# Design review: a minibinder against a DinB superfamily protein

Target, a DinB superfamily protein from the Bacteroidota/Chlorobiota group, or possibly one domain of it: MERAKELANRLQEVLLDGRWVANTNCKAQLENLNWEEATQKVGNLNTIAALTFHINYYLGGLISVLQGGPLEIRDKYSFDLPPITSQADWEKLVNEFLENSETFVQEVAQLPDSMLDQPFVDEKYGPYHRNINGTIEHCYYHLGQISMLKKMIAKTDV

Starting binder, 64 residues in three helices: DDDLFDILAEDIIDDNEDFMEVLFGDSGDDDFSEEIFADLSDDDFKLLEIMMMIYRRWRRELRR

In silico complex, binder last:
Amino acid sequence: MERAKELANRLQEVLLDGRWVANTNCKAQLENLNWEEATQKVGNLNTIAALTFHINYYLGGLISVLQGGPLEIRDKYSFDLPPITSQADWEKLVNEFLENSETFVQEVAQLPDSMLDQPFVDEKYGPYHRNINGTIEHCYYHLGQISMLKKMIAKTDV
Amino acid sequence: DDDLFDILAEDIIDDNEDFMEVLFGDSGDDDFSEEIFADLSDDDFKLLEIMMMIYRRWRRELRR
């Protein structure tokens, strides 16, 4: 429980309420956006909405595995964002992301520590702890992208 | 081999090159980059540094 709780705390930090790494987290970065900002393109970069969907796609797939389901993550679907054409559409995506974030944190926190060293689904994916740590880093990477995109968007909106 | 790490690493590596070109590109439009960096706080720079550390680590692991 101690190792799993430490991983869950790191997930809580990056997704929901952390301040230690850069005084921010995914929830804080997303809650103050309108849908037009979230869907604004900067060059060929993914939009903030696409990145939010992308992170949430992996969270949903990992939750399914932790709940006893198969791993069904396919990279080609990780950016299949439905059209966002209203504030309600954007807020729905953000709420889905926050719900999955809370669920994933809870599921990781409940893992027995002995499970962390077991194969995640199949031997080729390595142990649970590697996949959870990888998800934490993936979240931090995209948190940085989102933070910088927000600044780029602010400079292109006159 | 489509393990989860490979999927996530390919995503980060592909996006990082495009992201860095927009942010640090040295074409004839340097004023945009200067405006962005002038607005960054110390915390923003810490997060950017963490992104680059993660990118470098995952790039190294993918090549192993």
């Amino acid at each position: 429980m101690e190792r799993a709780k430490e991983l869950a705390n790191r997930l809580q930090e990056v997704l929901l309420d952390g301040r230690w790494v850069a005084n921010t987290n995914c929830k804080a970065q997303l809650e103050n956006l309108n849908w037009e900002e979230a869907t604004q393109k900067v060059g060929n970069l993914n939009t903030i909405a696409a990145l939010t969907f992308h992170i949430n796609y992996y969270l949903g797939g990992l939750i399914s595995v932790l709940q006893g389901g198969p791993l069904e993550i396919r990279d080609k679907y990780s950016f299949d964002l439905p059209p966002i054409t209203s504030q309600a559409d954007w807020e729905k995506l953000v709420n889905e992301f926050l719900e999955n974030s809370e669920t994933f944190v809870q599921e990781v926190a409940q893992l027995p520590d002995s499970m962390l060293d077991q194969p995640f689904v199949d031997e080729k994916y390595g142990p649970y702890h590697r996949n959870i740590n990888g998800t934490i880093e993936h979240c931090y990477y995209h948190l940085g992208q989102i933070s910088m995109l927000k600044k780029m968007i602010a400079k292109t909106d006159v | 081999d489509d393990d989860l790490f490979d999927i996530l690493a390919e995503d980060i590596i592909d996006d990082n090159e495009d992201f860095m070109e927009v942010l640090f590109g040295d074409s004839g439009d340097d004023d945009f980059s200067e405006e962005i960096f002038a607005d960054l706080s110390d915390d923003d720079f810490k997060l950017l540094e963490i992104m680059m550390m993660i990118y470098r680590r995952w790039r190294r692991e993918l090549r192993r």

The site follows a helical stretch of the target from Arg130 to Thr156. The binder's first helix runs from target Tyr58, past His54, His138 and His142, toward Leu45. Its second helix meets target Met152 and Lys155, and its third lies along target Ala22, Gly144, Tyr141 and Glu137.

All structures and outcomes here reflect a prediction model's view of the interface, not laboratory measurements. Each variant is built from and compared with the parent, the best design up to that point. Mutated residues always belong to the binder.

1. The first helix takes asparagine in place of Ile7, which rests against target Tyr58 and Asp75, and threonine in place of Val22, which touches target Leu45 and Met152. The predicted outcome is no real change in binding, and the parent stays. Asn7 keeps only the Asp75 contact and Thr22 only the Leu45 contact, suggesting that the lost nonpolar packing contributes little.

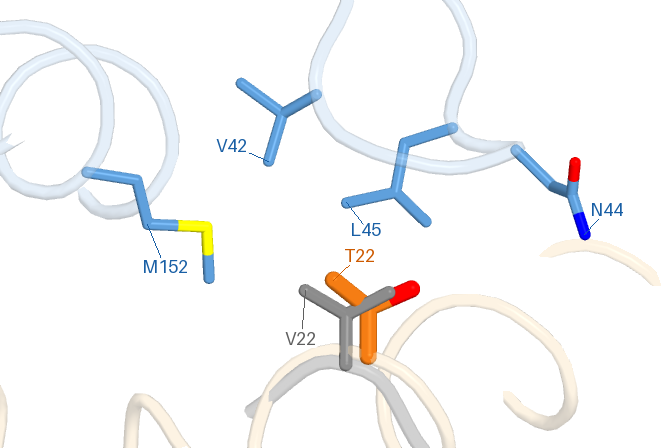
Threonine in place of binder Val22, with the old side chain gray, the new one orange, and target Val42, Asn44, Leu45 and Met152 blue. These views use one predicted model apiece and draw its polar contacts as dashes; the text follows the consensus of the predictions, so the two can differ.

2. Phenylalanine goes in place of Asp11, which hydrogen bonds to target His54, His138 and His142, and tyrosine in place of Arg57, the third helix's salt bridge partner for target Glu137. Following these mutations, the modelled complex shows essentially unchanged binding, and neither is kept. Phe11 lies against target His54, Phe79 and His142, while Tyr57 hardly reaches Glu137. Aromatic packing may offset the lost polar interactions.

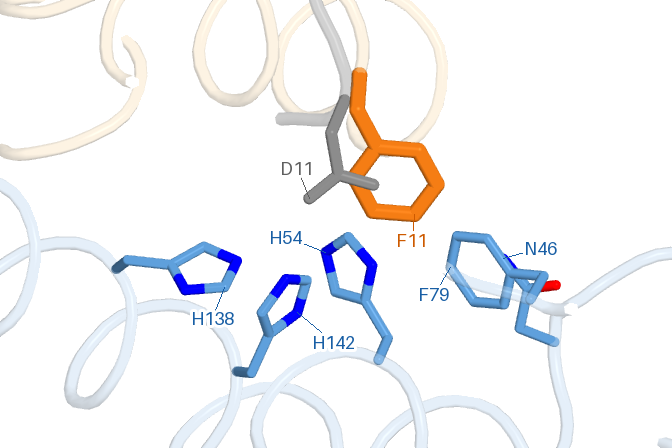
Phenylalanine in place of binder Asp11, among target His54, Phe79, His138 and His142.

3. This variant has tryptophan in place of Phe5, which leans on target Arg130, and valine in place of Ile36, which meets target Met152 and Lys155 from the second helix. Relative to the parent, it is expected to bind about the same, and it is set aside. Trp5 adds packing against target Asn131 and Gly134, with hydrogen bonds to Asn131 and the Tyr125 backbone, and Val36 keeps both partners. The added contacts bring no evident benefit.

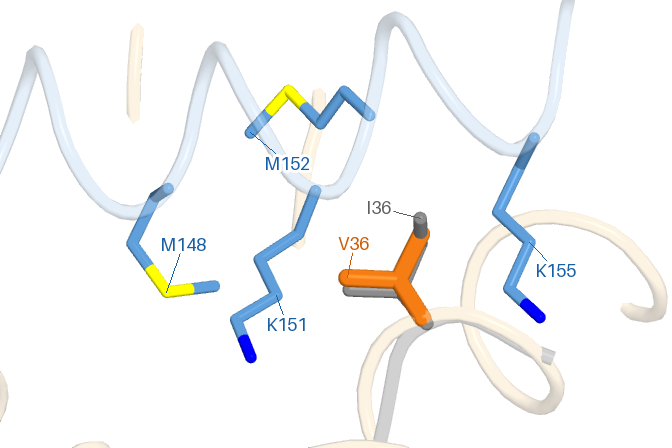
Valine in place of binder Ile36, near target Met148, Lys151, Met152 and Lys155.

4. The first helix receives valine in place of Leu8, which touches target Tyr58 and His138, and methionine in place of Phe19, which sits among target Leu45, Gln145, Met148 and Met152. The prediction puts this binder on par with the parent, which is retained. Both new residues keep the same partners, so these positions appear to tolerate other hydrophobic shapes.

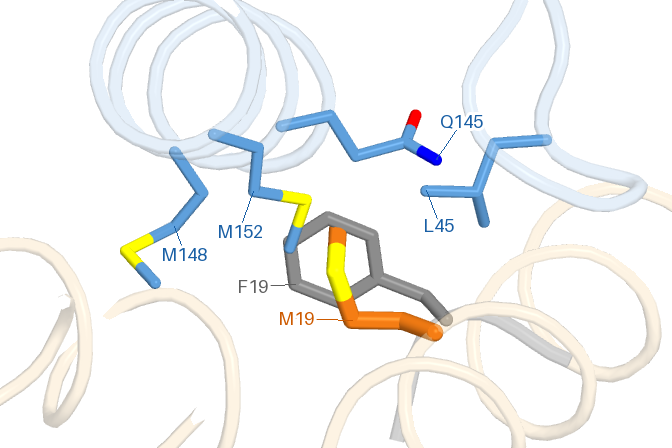
Methionine in place of binder Phe19, among target Leu45, Gln145, Met148 and Met152.

5. Proline stands in place of Asp2, which grazes target Tyr125 from the N-terminal loop, and histidine in place of Asn16, which packs against and hydrogen bonds to target Tyr141. By the model's reckoning, this variant is a stronger binder, and it becomes the parent. His16 keeps both interactions and adds a backbone hydrogen bond to Tyr141. Pro2 only brushes target Lys124, but binder Asp3 gains a salt bridge to target Arg130. A better fit at Tyr141 or a stiffer N-terminus could be responsible.

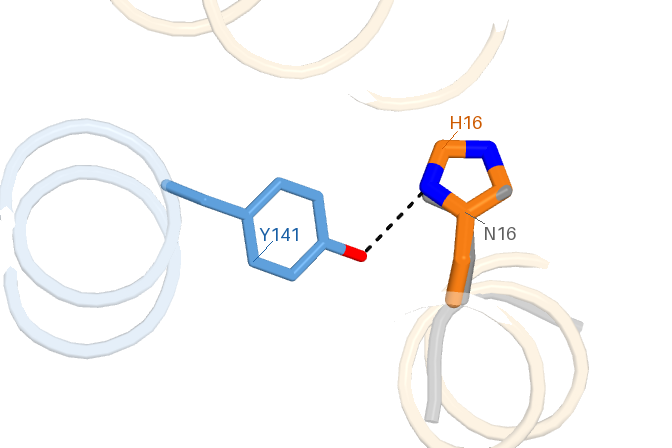
Histidine in place of binder Asn16, beside target Tyr141.

6. The mutations are serine in place of Asp11, phenylalanine in place of Ile12 and valine in place of Ile54. In this parent, Asp11 touches target His54, hydrogen bonds to Tyr58 and lies near the like-charged Asp75. Ile12 meets target His138 and Tyr141, and Ile54 meets target Glu137, Tyr140 and Tyr141. The computed outcome is a loss of binding, so the parent stands. Ser11 hydrogen bonds to Asp75, Phe12 loses His138, Val54 loses Tyr140, and binder His16 gives up its backbone bond. A disturbed fit around Tyr141 is plausible, though no single mutation can be blamed.

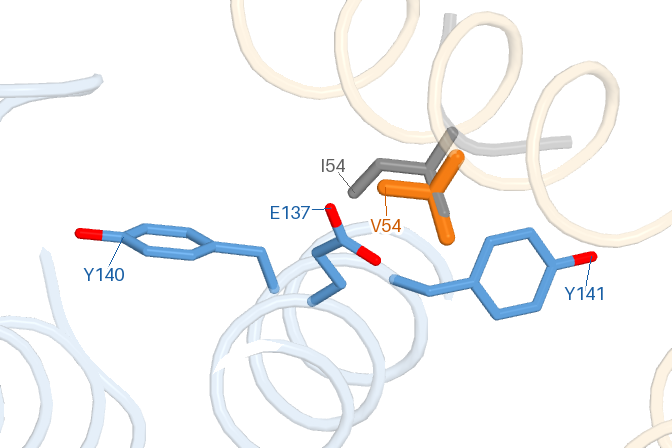
Valine in place of binder Ile54, with target Glu137, Tyr140 and Tyr141.

7. The third helix takes leucine in place of Asp43, which touches target Ala22, and asparagine in place of Leu47, which covers target Ala22, Leu143 and Gly144. Following these mutations, the complex shows impaired predicted binding, and both are dropped. Leu43 shifts to target Asn23, while Asn47 makes only glancing contacts. Putting a polar amide on this nonpolar patch is the likelier cost, although it is not tested alone.

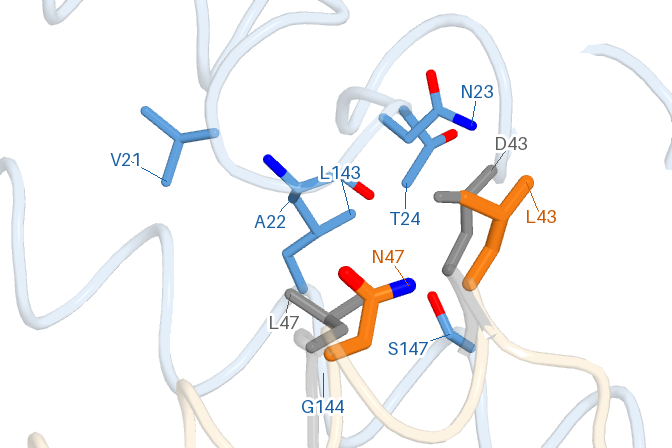
Asparagine in place of binder Leu47 and leucine in place of binder Asp43, near target Ala22, Asn23, Leu143 and Gly144.

8. Isoleucine goes in place of His16, the hydrogen bonding partner of target Tyr141, and glycine in place of Glu35, which rests on target Lys155. Relative to the parent, the variant is predicted to bind far worse, and it is discarded. Ile16 still touches Tyr141 but forms no hydrogen bonds to it, and Gly35 makes a backbone hydrogen bond to Lys155. Losing the polar link to Tyr141 probably matters, and glycine may also destabilize the second helix.

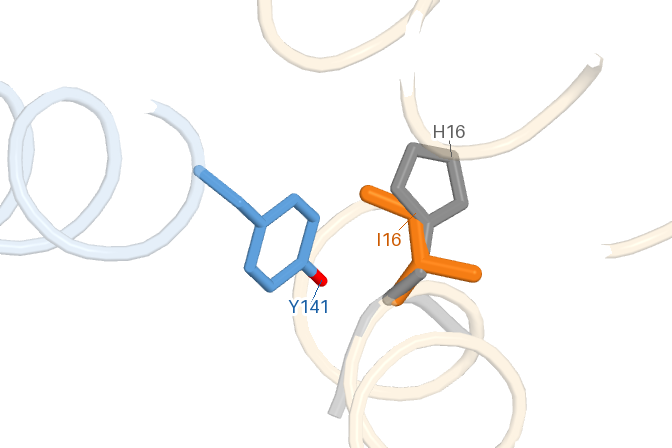
Isoleucine in place of binder His16, beside target Tyr141.

9. This variant has isoleucine in place of Leu4, valine in place of Ile12 and glutamate in place of Asp39. Leu4 touches target Tyr58, Ile73 and Tyr125, Ile12 touches target His138 and Tyr141, and Asp39 pairs with target Lys155. Modelled binding is level with the parent, which stays. Ile4 now meets target Leu71, Phe120 and Tyr125, Val12 keeps only Tyr141, and Glu39 preserves the salt bridge. Each mutation conserves side chain character, which may explain the tolerance.

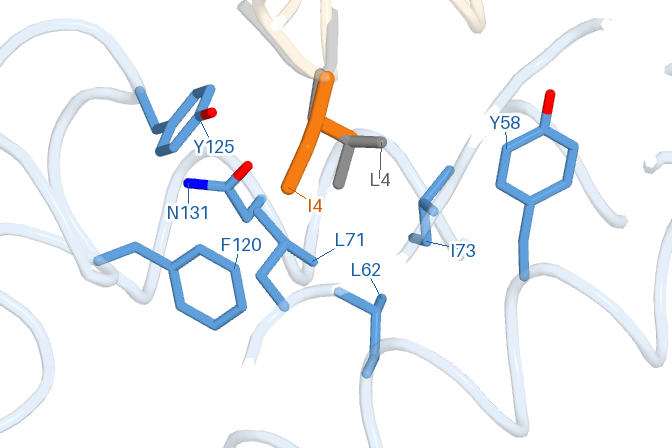
Isoleucine in place of binder Leu4, among target Tyr58, Leu71, Ile73, Phe120 and Tyr125.

10. Phenylalanine stands in place of Leu8, alanine in place of Asp15 and tyrosine in place of Asp29. Leu8 touches target Tyr58 and His138, Asp15 hydrogen bonds to target Asn46, and Asp29, in a loop, has no lasting contact. By the model's reckoning, the variant binds more strongly, and all three mutations carry forward. Phe8 keeps both partners and extends over target Gly134 and Thr135. Ala15 makes little contact, Tyr29 hydrogen bonds to the backbone of target Gly43, and binder Asp11 regains its bonds to target His138 and His142. A broad ring may suit the space that glycine leaves on the target helix, but the other mutations could share the credit.

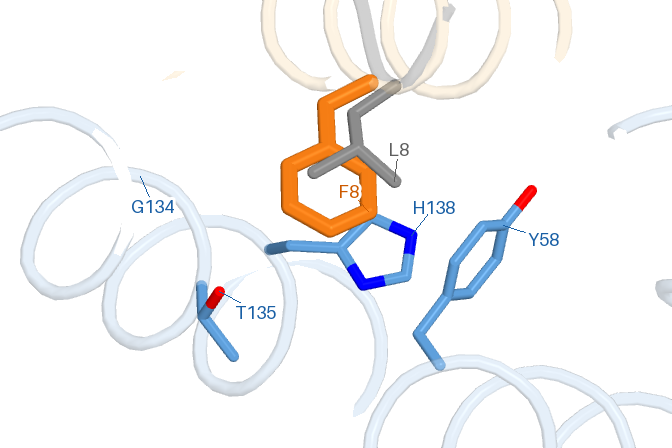
Phenylalanine in place of binder Leu8, with target Tyr58, Gly134, Thr135 and His138.

11. Glutamine goes in place of Phe8, which spans target Tyr58, Gly134, Thr135 and His138, and aspartate in place of Leu23, which touches target Met152. The prediction is a much looser binder, and the parent is kept. Gln8 retains only His138, and Asp23 has no stable contact. Both mutations remove hydrophobic packing from the first helix, which probably accounts for the large loss.

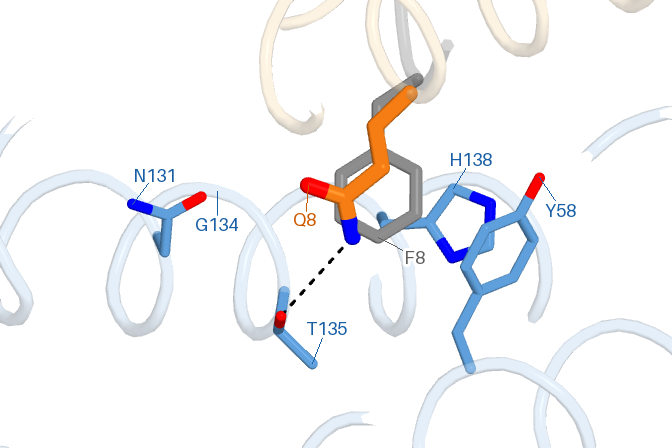
Glutamine in place of binder Phe8, with target Tyr58, Asn131, Gly134, Thr135 and His138.

12. The mutations are histidine in place of Phe8, phenylalanine in place of Tyr29 and tyrosine in place of Asp39. The old residues respectively cover the patch around target Gly134, hydrogen bond to target Gly43 and pair with target Lys155. The expected outcome is a loss of binding, and none is kept. His8 trades the packing for a hydrogen bond to target Arg130, Phe29 loses contact, and Tyr39 lies against target Lys151 and Lys155 without a salt bridge. This again fits a hydrophobic preference at position 8, though the other losses may contribute.

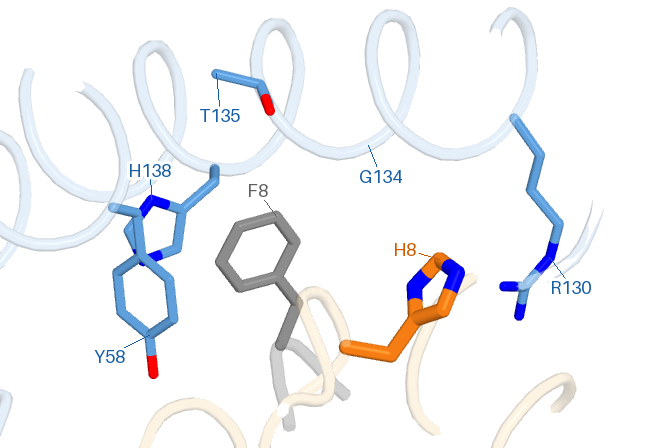
Histidine in place of binder Phe8, with target Tyr58, Arg130, Gly134, Thr135 and His138.

13. Threonine stands in place of Asp3, which touches target Tyr125, and arginine in place of Glu35, which rests on target Lys155. Following these mutations, the modelled complex shows improved binding, and the variant becomes the parent. Thr3 packs against target Lys124 as well as Tyr125, and binder Asp1 gains a backbone hydrogen bond to Lys124. Arg35 scarcely reaches Lys155. A better seated N-terminus is a plausible cause, although both mutations also reduce the binder's considerable negative charge.

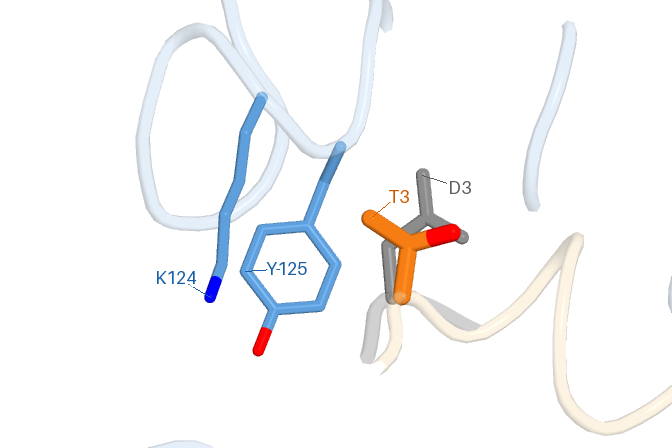
Threonine in place of binder Asp3, beside target Lys124 and Tyr125.

14. This variant has methionine in place of Ile7, which touches target Tyr58 and Asp75, and glutamate in place of Asp44, which forms a salt bridge to target Lys151. Relative to the parent, it is predicted to bind about the same, and it is not adopted. Met7 exchanges Tyr58 for target Ile73, apparently an even trade, and Glu44 keeps the salt bridge while adding some packing.

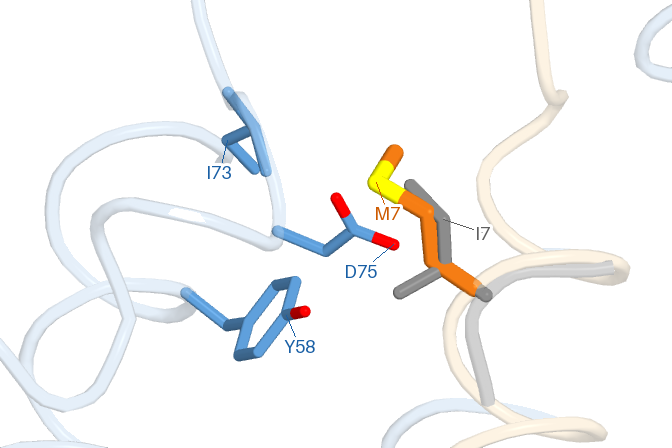
Methionine in place of binder Ile7, near target Tyr58, Ile73 and Asp75.

15. Methionine again goes in place of Ile7, beside target Tyr58 and Asp75, now with glycine in place of Asp1, whose backbone hydrogen bonds to target Lys124. Computed binding is on par with the parent, which remains. Met7 repeats its shift to target Ile73. Gly1 keeps the hydrogen bond, consistent with a contact that needs no side chain.

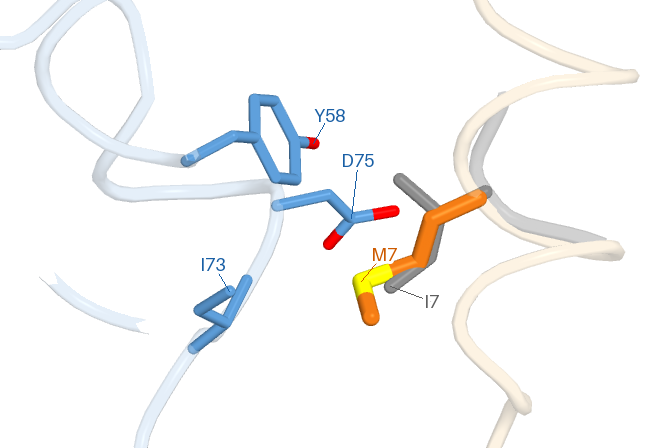
Methionine in place of binder Ile7, with target Tyr58, Ile73 and Asp75 alongside.

16. Valine stands in place of Ile36, which touches target Lys151, Met152 and Lys155, and leucine in place of Ile50, which meets target Val21 from the third helix. By the model's reckoning, the variant is about as good a binder as the parent, and the parent stays. Val36 loses Lys151, while Leu50 adds target Tyr140. Both positions seem to accept modest changes in aliphatic shape.

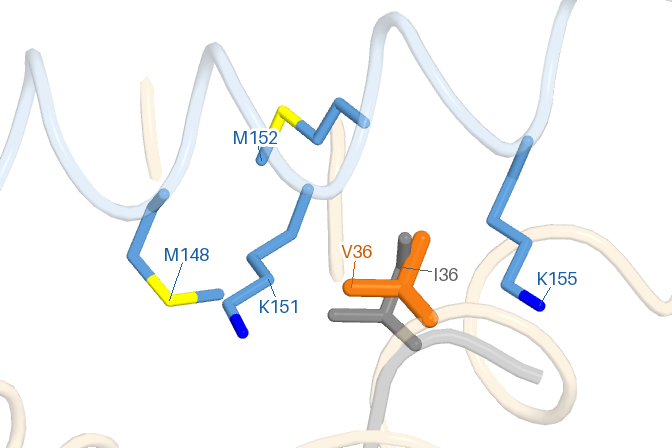
Valine in place of binder Ile36, with target Met148, Lys151, Met152 and Lys155.

The best design overall is variant 13: DPTLFDIFAEDIIDAHEDFMEVLFGDSGYDDFSERIFADLSDDDFKLLEIMMMIYRRWRRELRR

It carries Pro2, Thr3, Phe8, Ala15, His16, Tyr29 and Arg35. It is predicted to bind far better than the starting binder, and its interface is modelled with confidence. The contact between binder Tyr29 and target Gly43 does not persist in this structure.

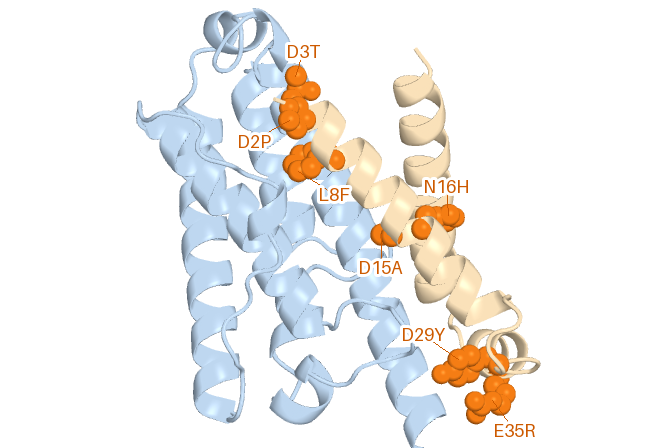
The whole final complex, with the target pale blue, the binder pale orange and the side chains that differ from the start as orange spheres.

Against this target, the predictions favor hydrophobic packing along the helical site, supported by a few polar interactions. In the first helix they favor a nonpolar residue at position 8, with phenylalanine reaching from target Tyr58 to Gly134, and a hydrogen bonding residue such as histidine at position 16, facing target Tyr141. Binder Ile12, Met51 and Ile54 surround that same tyrosine, and binder Leu47 covers target Ala22, Leu143 and Gly144. Hydrophobic residues at binder positions 19, 23, 32 and 36 gather around target Met152. At the edges, the favored design sets Thr3 against target Lys124 and Tyr125, and acidic residues at positions 39 and 44 against target Lys155 and Lys151, where glutamate appears to serve as well as aspartate.

Binder positions 1, 7 and 22 look permissive, and 19, 36 and 50 accept the similar hydrophobic residues tried. The predictions disfavor variants that put polar residues at 8, 23 or 47, that combine isoleucine at 16 with glycine in the second helix, or that shrink 11 and 54 while enlarging 12. Every variant changes more than one residue, so these preferences for single positions remain inferences.